# Mutating a nanobody against an Imm-5-like protein

The target was the Imm-5-like domain-containing protein from Paracholeplasma.

Target sequence: MTIEENIKQNLIKKRQILVDKNVMELDELNALMNRLSRRQVILFSLSEVKRLILFLEDEKLIHAHETVIMWACGKLKMSEAKKEIIAIHQMAKETNDHVKKAYYHAIAQGLSVVHTRTHQLGLMIYELTAIVISLDKEYQLEVKTRLNWYYKQVNNYMNYDTEHLQWASFIKR

Starting nanobody, numbered sequentially along the chain: QVQLVESGGGLVQVGGSLRLSCVVSGSVDSEGDMGWYRQAPGKRREMVADIMVIGLPDYAGSVKGRFTISRDNAKKTSYLQMNNVKPEDTGVYYCRLLFRRIYWGQGTQVTVSS

A model of the two together, with the target as the first chain:
């Protein structure tokens, strides 16, 4: 099933999450991402979170991103970072704005990749959901553009040398 | 309060090199992500380069391979090394800090002459 067919089906079913992780385009992207090292996946996820927080300009989200990066660098404890991720989940629960809710989930999923690699598609699923909600019947081009962006970024990190960056000891090569 | 001070701007000939610096000052440890943006007359401000606290850089396509961003966390400073400059690199260069919110410097002029 293509992502376009899946989005249409999920819209008809009135699903909260409008993109399934097993659609053809995301299955292909996940296979590519599985070739990344743990450090490369973390860089991808943190960079994508940064793009979203610069777009949203919310001070709580900026602080959460800052805290999680400091944890990844070994300058803060895991408990401080998890507290920030939990706070973003709470922001998502409290809002009635479905676009904001999807963006909050996307950011929380992206930040959680520092600890939980299996969340590597979470940001994409929720960002694409936010795009579909916000653009309504005009989302097709932006969804395609964003998928191409993810593919380019994953390939960009595939060959990135992570050795010279500042990593916490718990984040192995 | 957090302040960003850019330096190193000026005149540079086509094909030449220039190094910009941005120093963060303030009452707190301001180890946020740092970046450089530029604005040519009559154009929108555009991202040039960015560097995360962890040290990961990112570049606009138009400057990839010519510009290098780096940071010195001990000095709270980011650097933009501009090599092989082109006329289209002319503009006001702004430092940006991402720390609790977005902070901008006042800018430094770079003028590329033939």
């Amino acid at each position: 099933m293509t992502i376009e067919e899946n989005i249409k089906q999920n819209l008809i079913k009135k699903r909260q999450i409008l993109v399934d992780k097993n659609v053809m385009e995301l299955d292909e992207l996940n296979a590519l991402m599985n070739r990344l090292s743990r450090r490369q996946v973390i860089l991808f996820s943190l960079s994508e979170v940064k793009r979203l927080i610069l777009f949203l300009e919310d001070e709580k989200l900026i602080h959460a991103h800052e805290t999680v990066i400091m944890w990844a660098c070994g300058k803060l404890k895991m408990s401080e970072a998890k507290k920030e991720i939990i706070a973003i989940h709470q922001m998502a629960k409290e809002t009635n704005d479905h676009v904001k809710k999807a963006y909050y989930h996307a950011i929380a999923q992206g930040l959680s990749v520092v600890h939980t690699r299996t969340h590597q598609l979470g940001l994409m699923i929720y960002e694409l959901t936010a795009i579909v909600i916000s653009l309504d019947k005009e989302y097709q081009l932006e969804v395609k553009t964003r998928l191409n962006w993810y593919y380019k970024q994953v390939n960009n990190y595939m060959n990135y040398d992570t050795e010279h960056l500042q990593w916490a000891s718990f984040i192995k090569r | 309060q957090v302040q960003l001070v850019e330096s190193g701007g000026g005149l540079v000939q086509v094909g030449g090199s220039l190094r910009l610096s941005c120093v963060v000052s303030g009452s707190v440890d301001s180890e946020g992500d740092m970046g450089w943006y530029r604005q040519a007359p009559g154009k929108r401000r555009e991202m040039v380069a960015d560097i995360m606290v962890i040290g990961l850089p990112d570049y606009a396509g138009s400057v990839k391979g010519r510009f290098t961003i780096s940071r010195d966390n001990a000095k709270k400073t980011s650097y933009l090394q501009m090599n092989n400059v082109k006329p289209e690199d002319t503009g006001v260069y702004y430092c940006r800090l991402l720390f609790r919110r977005i902070y901008w410097g006042q800018g430094t002029q770079v003028t590329v002459s033939s």

All structures and binding effects described here were predicted, not measured.

## Serine in place of Asp33, phenylalanine in place of Leu98

The binder's Asp33 formed a salt bridge with target Lys50, while Leu98 touched target Lys50, Leu54 and Ile62. Mutating both gave a large predicted loss, so the parent sequence, meaning the best design so far, stayed unchanged. Ser33 found no lasting partner and Phe98 met target Glu66 instead. Losing the charge pair, the hydrophobic packing or both could have been responsible.

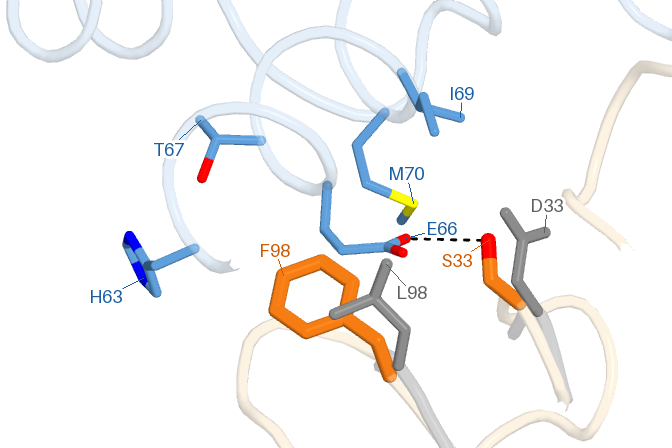
Serine and phenylalanine in place of Asp33 and Leu98 near target Glu66, with old side chains gray (overlaid on the new pose), new ones orange and target residues blue. Throughout, dashed lines are the polar contacts of just the one model drawn; the description keeps to bonds found in a majority of the models.

## Leucine in place of Ile54, serine in place of Arg101

Binder Ile54 nestled among target Leu43, Cys73, Gln166 and Trp167, sharing a backbone hydrogen bond with Gln166; Arg101 lay against target Glu59. Predicted affinity was much lower for this variant. Leu54 gained target Ile69 and Leu165 but lost Gln166 and Trp167, and Ser101 only grazed Glu59. Either mutation may have hurt.

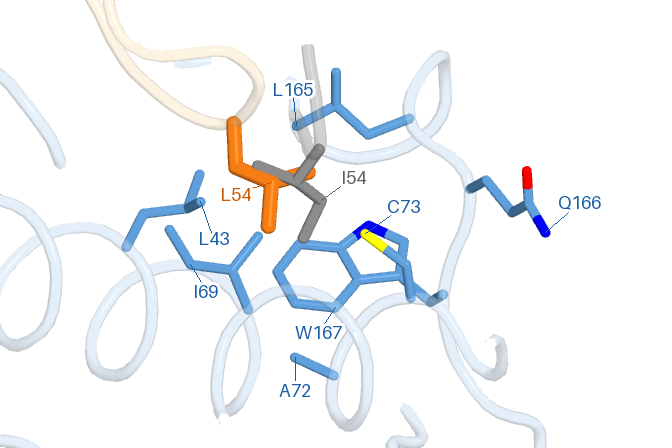
Leucine in place of Ile54, with target Leu43, Ile69, Cys73 and Leu165.

## Isoleucine in place of Leu98

Binder Leu98 reached target Lys50, Leu54 and Ile62. The predicted effect of its isomer was negative. Ile98 retained only Ile62, suggesting that shape mattered here as well as hydrophobicity.

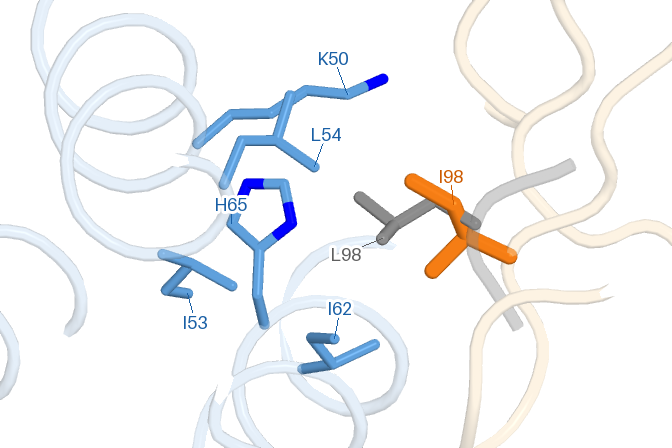
Isoleucine in place of Leu98, with target Lys50, Leu54 and Ile62.

## Valine in place of Ile54, asparagine in place of Arg96

Binder Ile54 held the target loop at Gln166 and Trp167, while Arg96 sat near a like charge, target Lys50. The variant showed a large predicted loss. It could not be placed reliably on the target, so contacts offered no explanation.

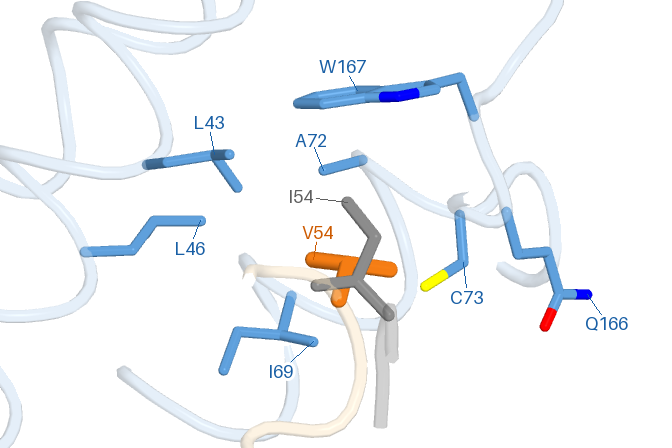
Valine in place of Ile54, overlaid on the parent's pose near target Cys73, Gln166 and Trp167.

## Asparagine in place of Arg101

Binder Arg101 rested against target Glu59. With asparagine, predicted affinity was lower. Asn101 kept that contact and added a hydrogen bond, which perhaps could not compensate for removing a positive charge beside an acidic residue.

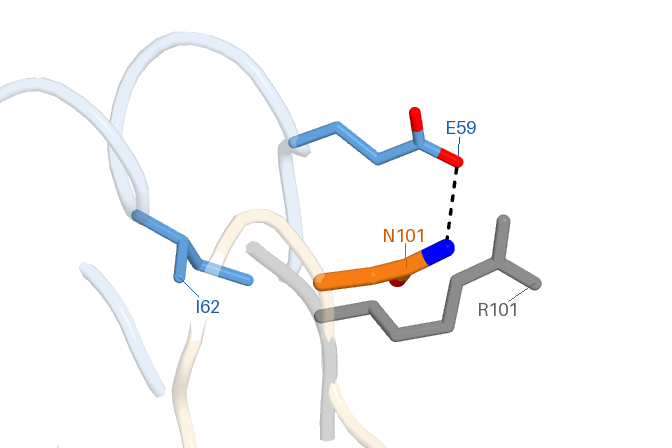
Asparagine in place of Arg101, with target Glu59 and Ile62.

## Phenylalanine in place of Ile102

Binder Ile102 touched target Glu57. This mutation had a strongly negative predicted effect. Phe102 lay against target Ile62 and His63, the nanobody shifted, and its Asp33 lost the salt bridge to target Lys50. The ring was probably too bulky for the original arrangement.

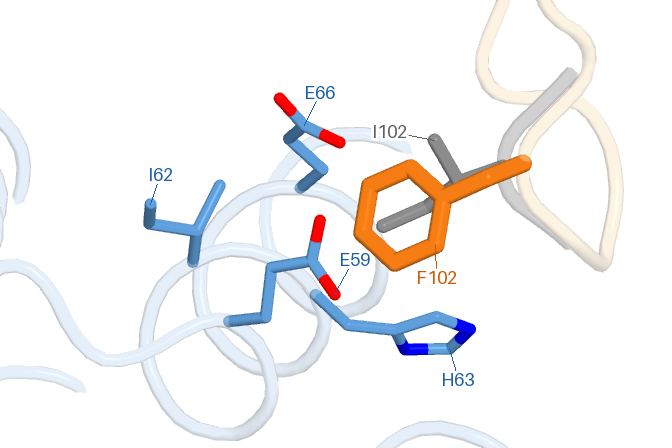
Phenylalanine in place of Ile102 near target Ile62 and His63, with the old binder overlaid on the new pose.

## Phenylalanine in place of Val53, methionine in place of Ile54

Binder Val53 contacted target Ile69, and its neighbour Ile54 was hydrogen-bonded to target Gln166. The result was a predicted loss. Phe53 made no stable contact, and Met54 gave up Gln166 despite finding hydrophobic partners. Larger side chains apparently fitted this stretch less well.

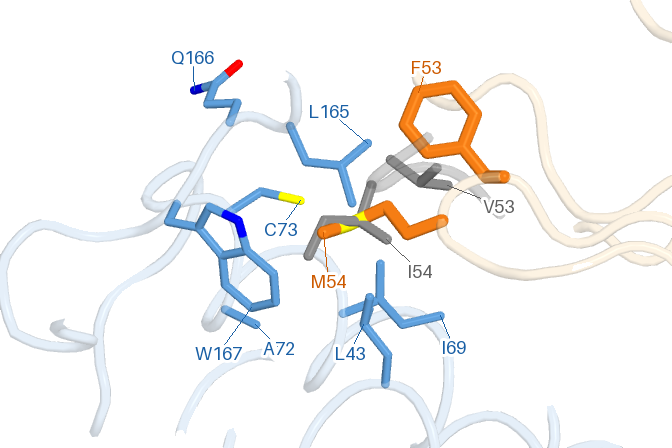
Phenylalanine and methionine in place of Val53 and Ile54, with target Ile69, Cys73 and Trp167.

## Methionine in place of Gly55, tyrosine in place of Leu56

Binder Gly55 brushed target Tyr160 and Leu165, while Leu56 sat against target Leu43, Tyr157 and Tyr160. Predicted affinity came out lower. Met55 took over Leu43, Tyr56 kept only Tyr160, and binder Ile54 lost its bond to target Gln166. The added bulk may have distorted this loop, CDR2.

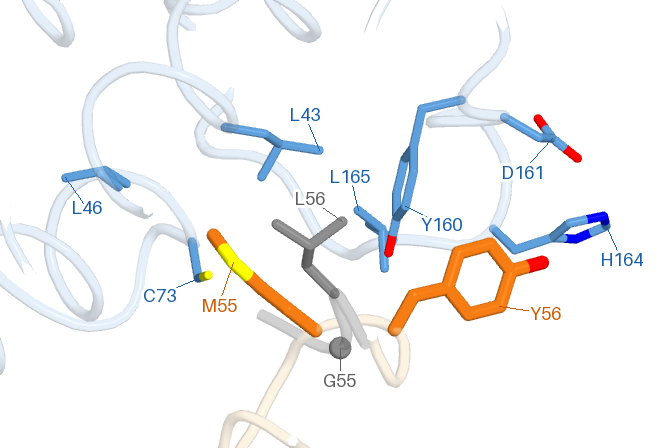
Methionine and tyrosine in place of Gly55 and Leu56, with target Leu43 and Tyr160.

## Tyrosine in place of Leu56

Binder Leu56, beside target Leu43, Tyr157 and Tyr160, was next mutated alone. The predicted effect was positive, and this variant became the parent sequence. Tyr56 kept those partners and hydrogen-bonded to Tyr157; a ring with a hydroxyl plausibly suited this aromatic patch. The comparison implicated Met55 in the preceding loss.

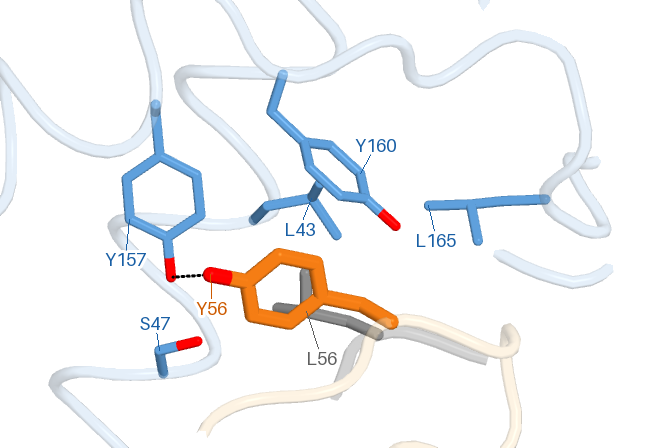
Tyrosine in place of Leu56, with target Leu43, Tyr157 and Tyr160.

## Methionine in place of Ile102

In the new parent sequence, Ile102 touched target Leu54, Glu57 and Ile62. Methionine brought a predicted loss. Only the Leu54 contact survived in this model, perhaps because a flexible chain settled less firmly than compact isoleucine.

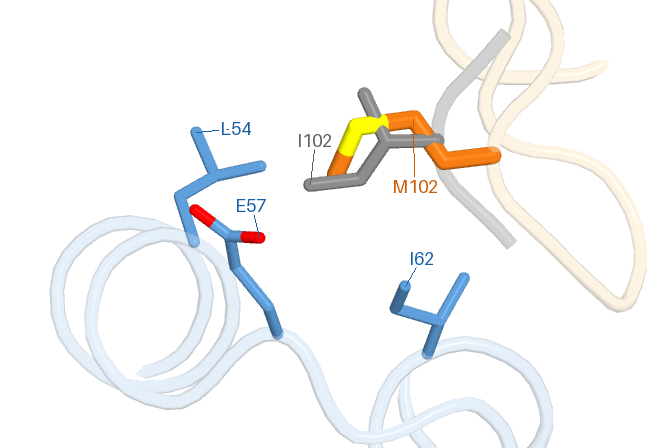
Methionine in place of Ile102, with target Leu54, Glu57 and Ile62.

## Serine in place of both Ile54 and Arg100

Binder Ile54 contacted target Cys73, Leu165, Gln166 and Trp167, whereas Arg100 merely skimmed target Glu59, Ile62, His63 and Glu66. Predicted affinity was far lower. No dependable binding geometry emerged; losing the hydrophobic side chain of Ile54 was a plausible but unisolated cause.

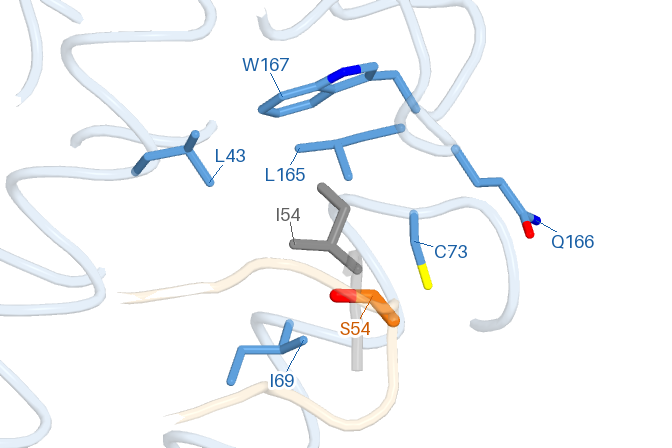
Serine in place of Ile54, with target Cys73, Gln166 and Trp167.

## Proline in place of Val53, lysine in place of Pro57

Binder Val53 lay on target Ile69, and Pro57 on target Tyr160. Together the mutations yielded a predicted gain, and both entered the parent sequence. Pro53 touched target Ile69 and Met70, while Lys57 had no consistent partner. Proline may have steadied the loop, although neither mutation was tested alone.

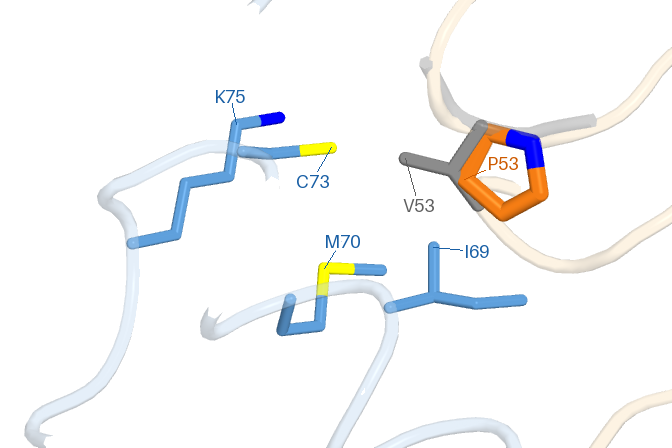
Proline in place of Val53, with target Ile69 and Met70.

## Aspartate in place of Glu31

Binder Glu31 formed a salt bridge with target Lys75. Predicted affinity was essentially unchanged, and the parent sequence kept glutamate. Asp31 made the same bridge, suggesting that either length of acid could serve.

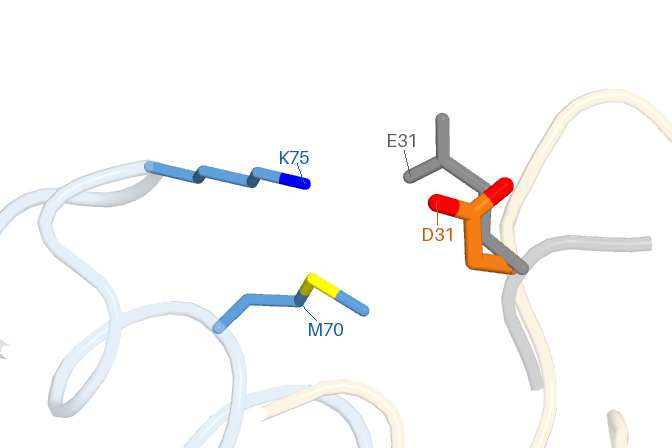
Aspartate in place of Glu31, with target Met70 and Lys75.

## Serine in place of Gly32, glycine in place of Arg100

Binder Gly32 had no regular contact, and Arg100 now hydrogen-bonded through its backbone to target Glu66. Predicted affinity was higher, so both mutations were carried forward. Ser32 remained unengaged and Gly100 kept the bond. New hydrogen bonds joined the backbone of binder Phe99 to Glu66, and binder Tyr56 to target Asn156. Glycine may have let the CDR3 loop adjust, though serine could also have contributed.

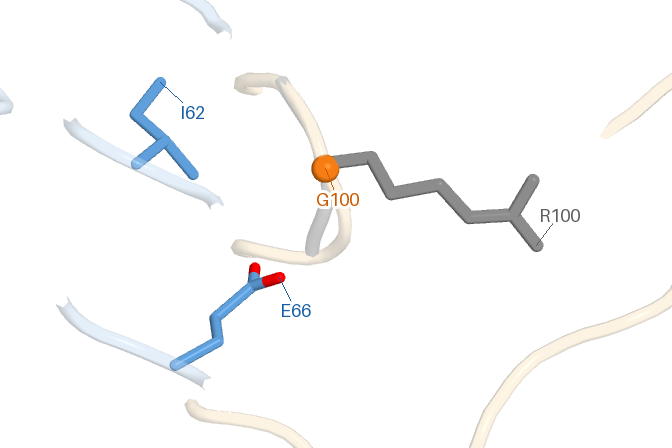
Glycine in place of Arg100, with target Ile62 and Glu66.

## Phenylalanine in place of Leu98, methionine in place of Ile102

Binder Leu98 met target Leu54 and Ile62, and Ile102 met target Leu54 and Glu57. A large predicted loss followed. Phe98 added target Lys50 and Glu66, and Met102 added Ile62, so these contacts did not explain it. Both mutations had, however, appeared in earlier losing variants.

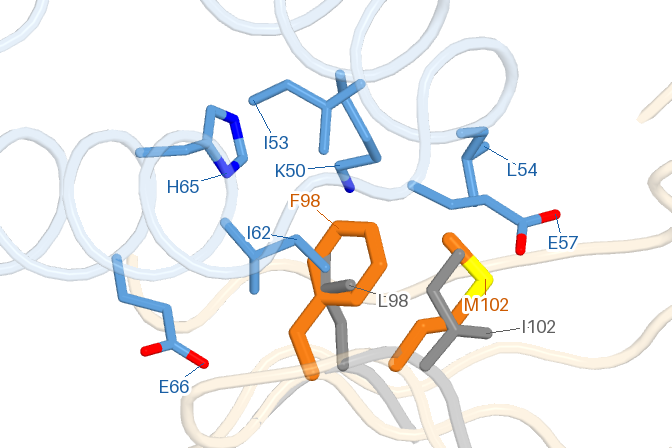
Phenylalanine and methionine in place of Leu98 and Ile102, with target Lys50, Leu54 and Ile62.

## Lysine in place of Asp50

The binder's Asp50 formed a salt bridge with the target's Lys50. The predicted effect of reversing its charge was strongly negative. The complex could not be modelled with confidence, but repulsion between the lysines was a likely cause.

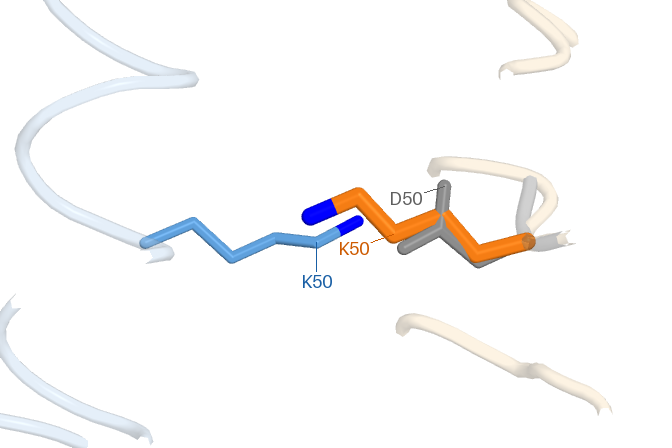
Lysine in place of Asp50, overlaid on the parent's pose beside target Lys50.

## Glutamate in place of Asp29

Binder Asp29 only grazed target Met70. The predicted effect was about neutral, and the mutation was not kept. Glu29 made no persistent contact, as might be expected at the edge of an interface.

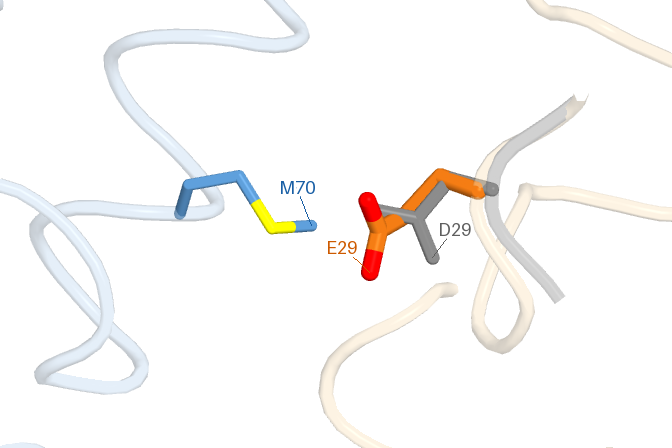
Glutamate in place of Asp29, with target Met70.

## Arginine in place of Asp33, glutamine in place of Met52

Binder Asp33 paired with target Lys50, and Met52 leaned on target Leu46. This variant's predicted affinity was much lower. Its placement was uncertain, but a positive charge facing lysine and a polar group facing leucine could each have been unfavorable.

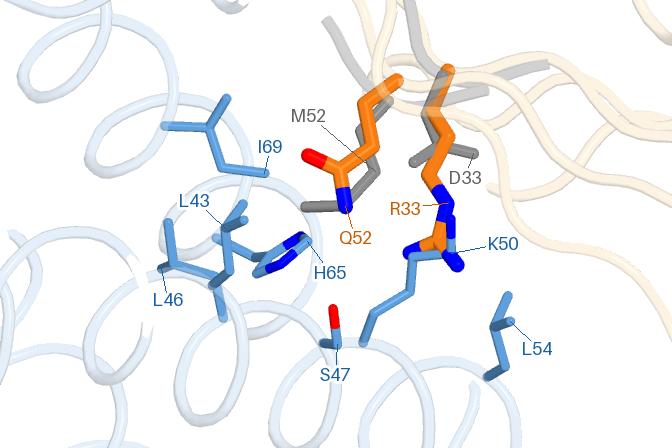
Arginine and glutamine in place of Asp33 and Met52, overlaid on the parent's pose near target Leu46 and Lys50.

## The resulting design

The best design carried Ser32, Pro53, Tyr56, Lys57 and Gly100, which together gave a large predicted gain over the start and a confidently modelled interface.

Final sequence: QVQLVESGGGLVQVGGSLRLSCVVSGSVDSESDMGWYRQAPGKRREMVADIMPIGYKDYAGSVKGRFTISRDNAKKTSYLQMNNVKPEDTGVYYCRLLFGRIYWGQGTQVTVSS

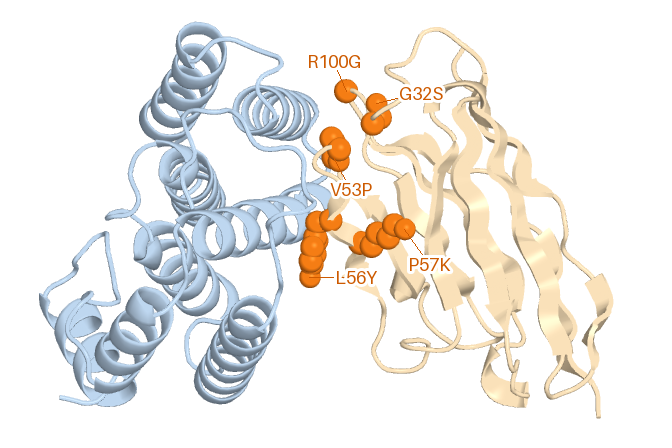
The whole final complex, with the target pale blue, the binder pale orange and the mutated side chains as orange spheres.

## What this target wanted from a binder

The predictions favored acidic residues facing the target's lysines: binder Asp33 and Asp50 at Lys50, and either acid at position 31 opposite Lys75.

In the binder's CDR2, they favored hydrophobic Met52 and Pro53 against target Leu46 and Ile69, Ile54 with its backbone bond to target Gln166, glycine at 55, and Tyr56 against target Tyr157 and Tyr160. In CDR3, they favored aliphatic Leu98 and Ile102 around target Leu54, Arg101 beside target Glu59, and a backbone at 99 and 100 able to hydrogen-bond to target Glu66.

The predictions argued against positive charges at binder positions 33 and 50, bulk at 55, and phenylalanine at 98 or 102. Every variant replacing Ile54 also fared worse, although each carried a second mutation.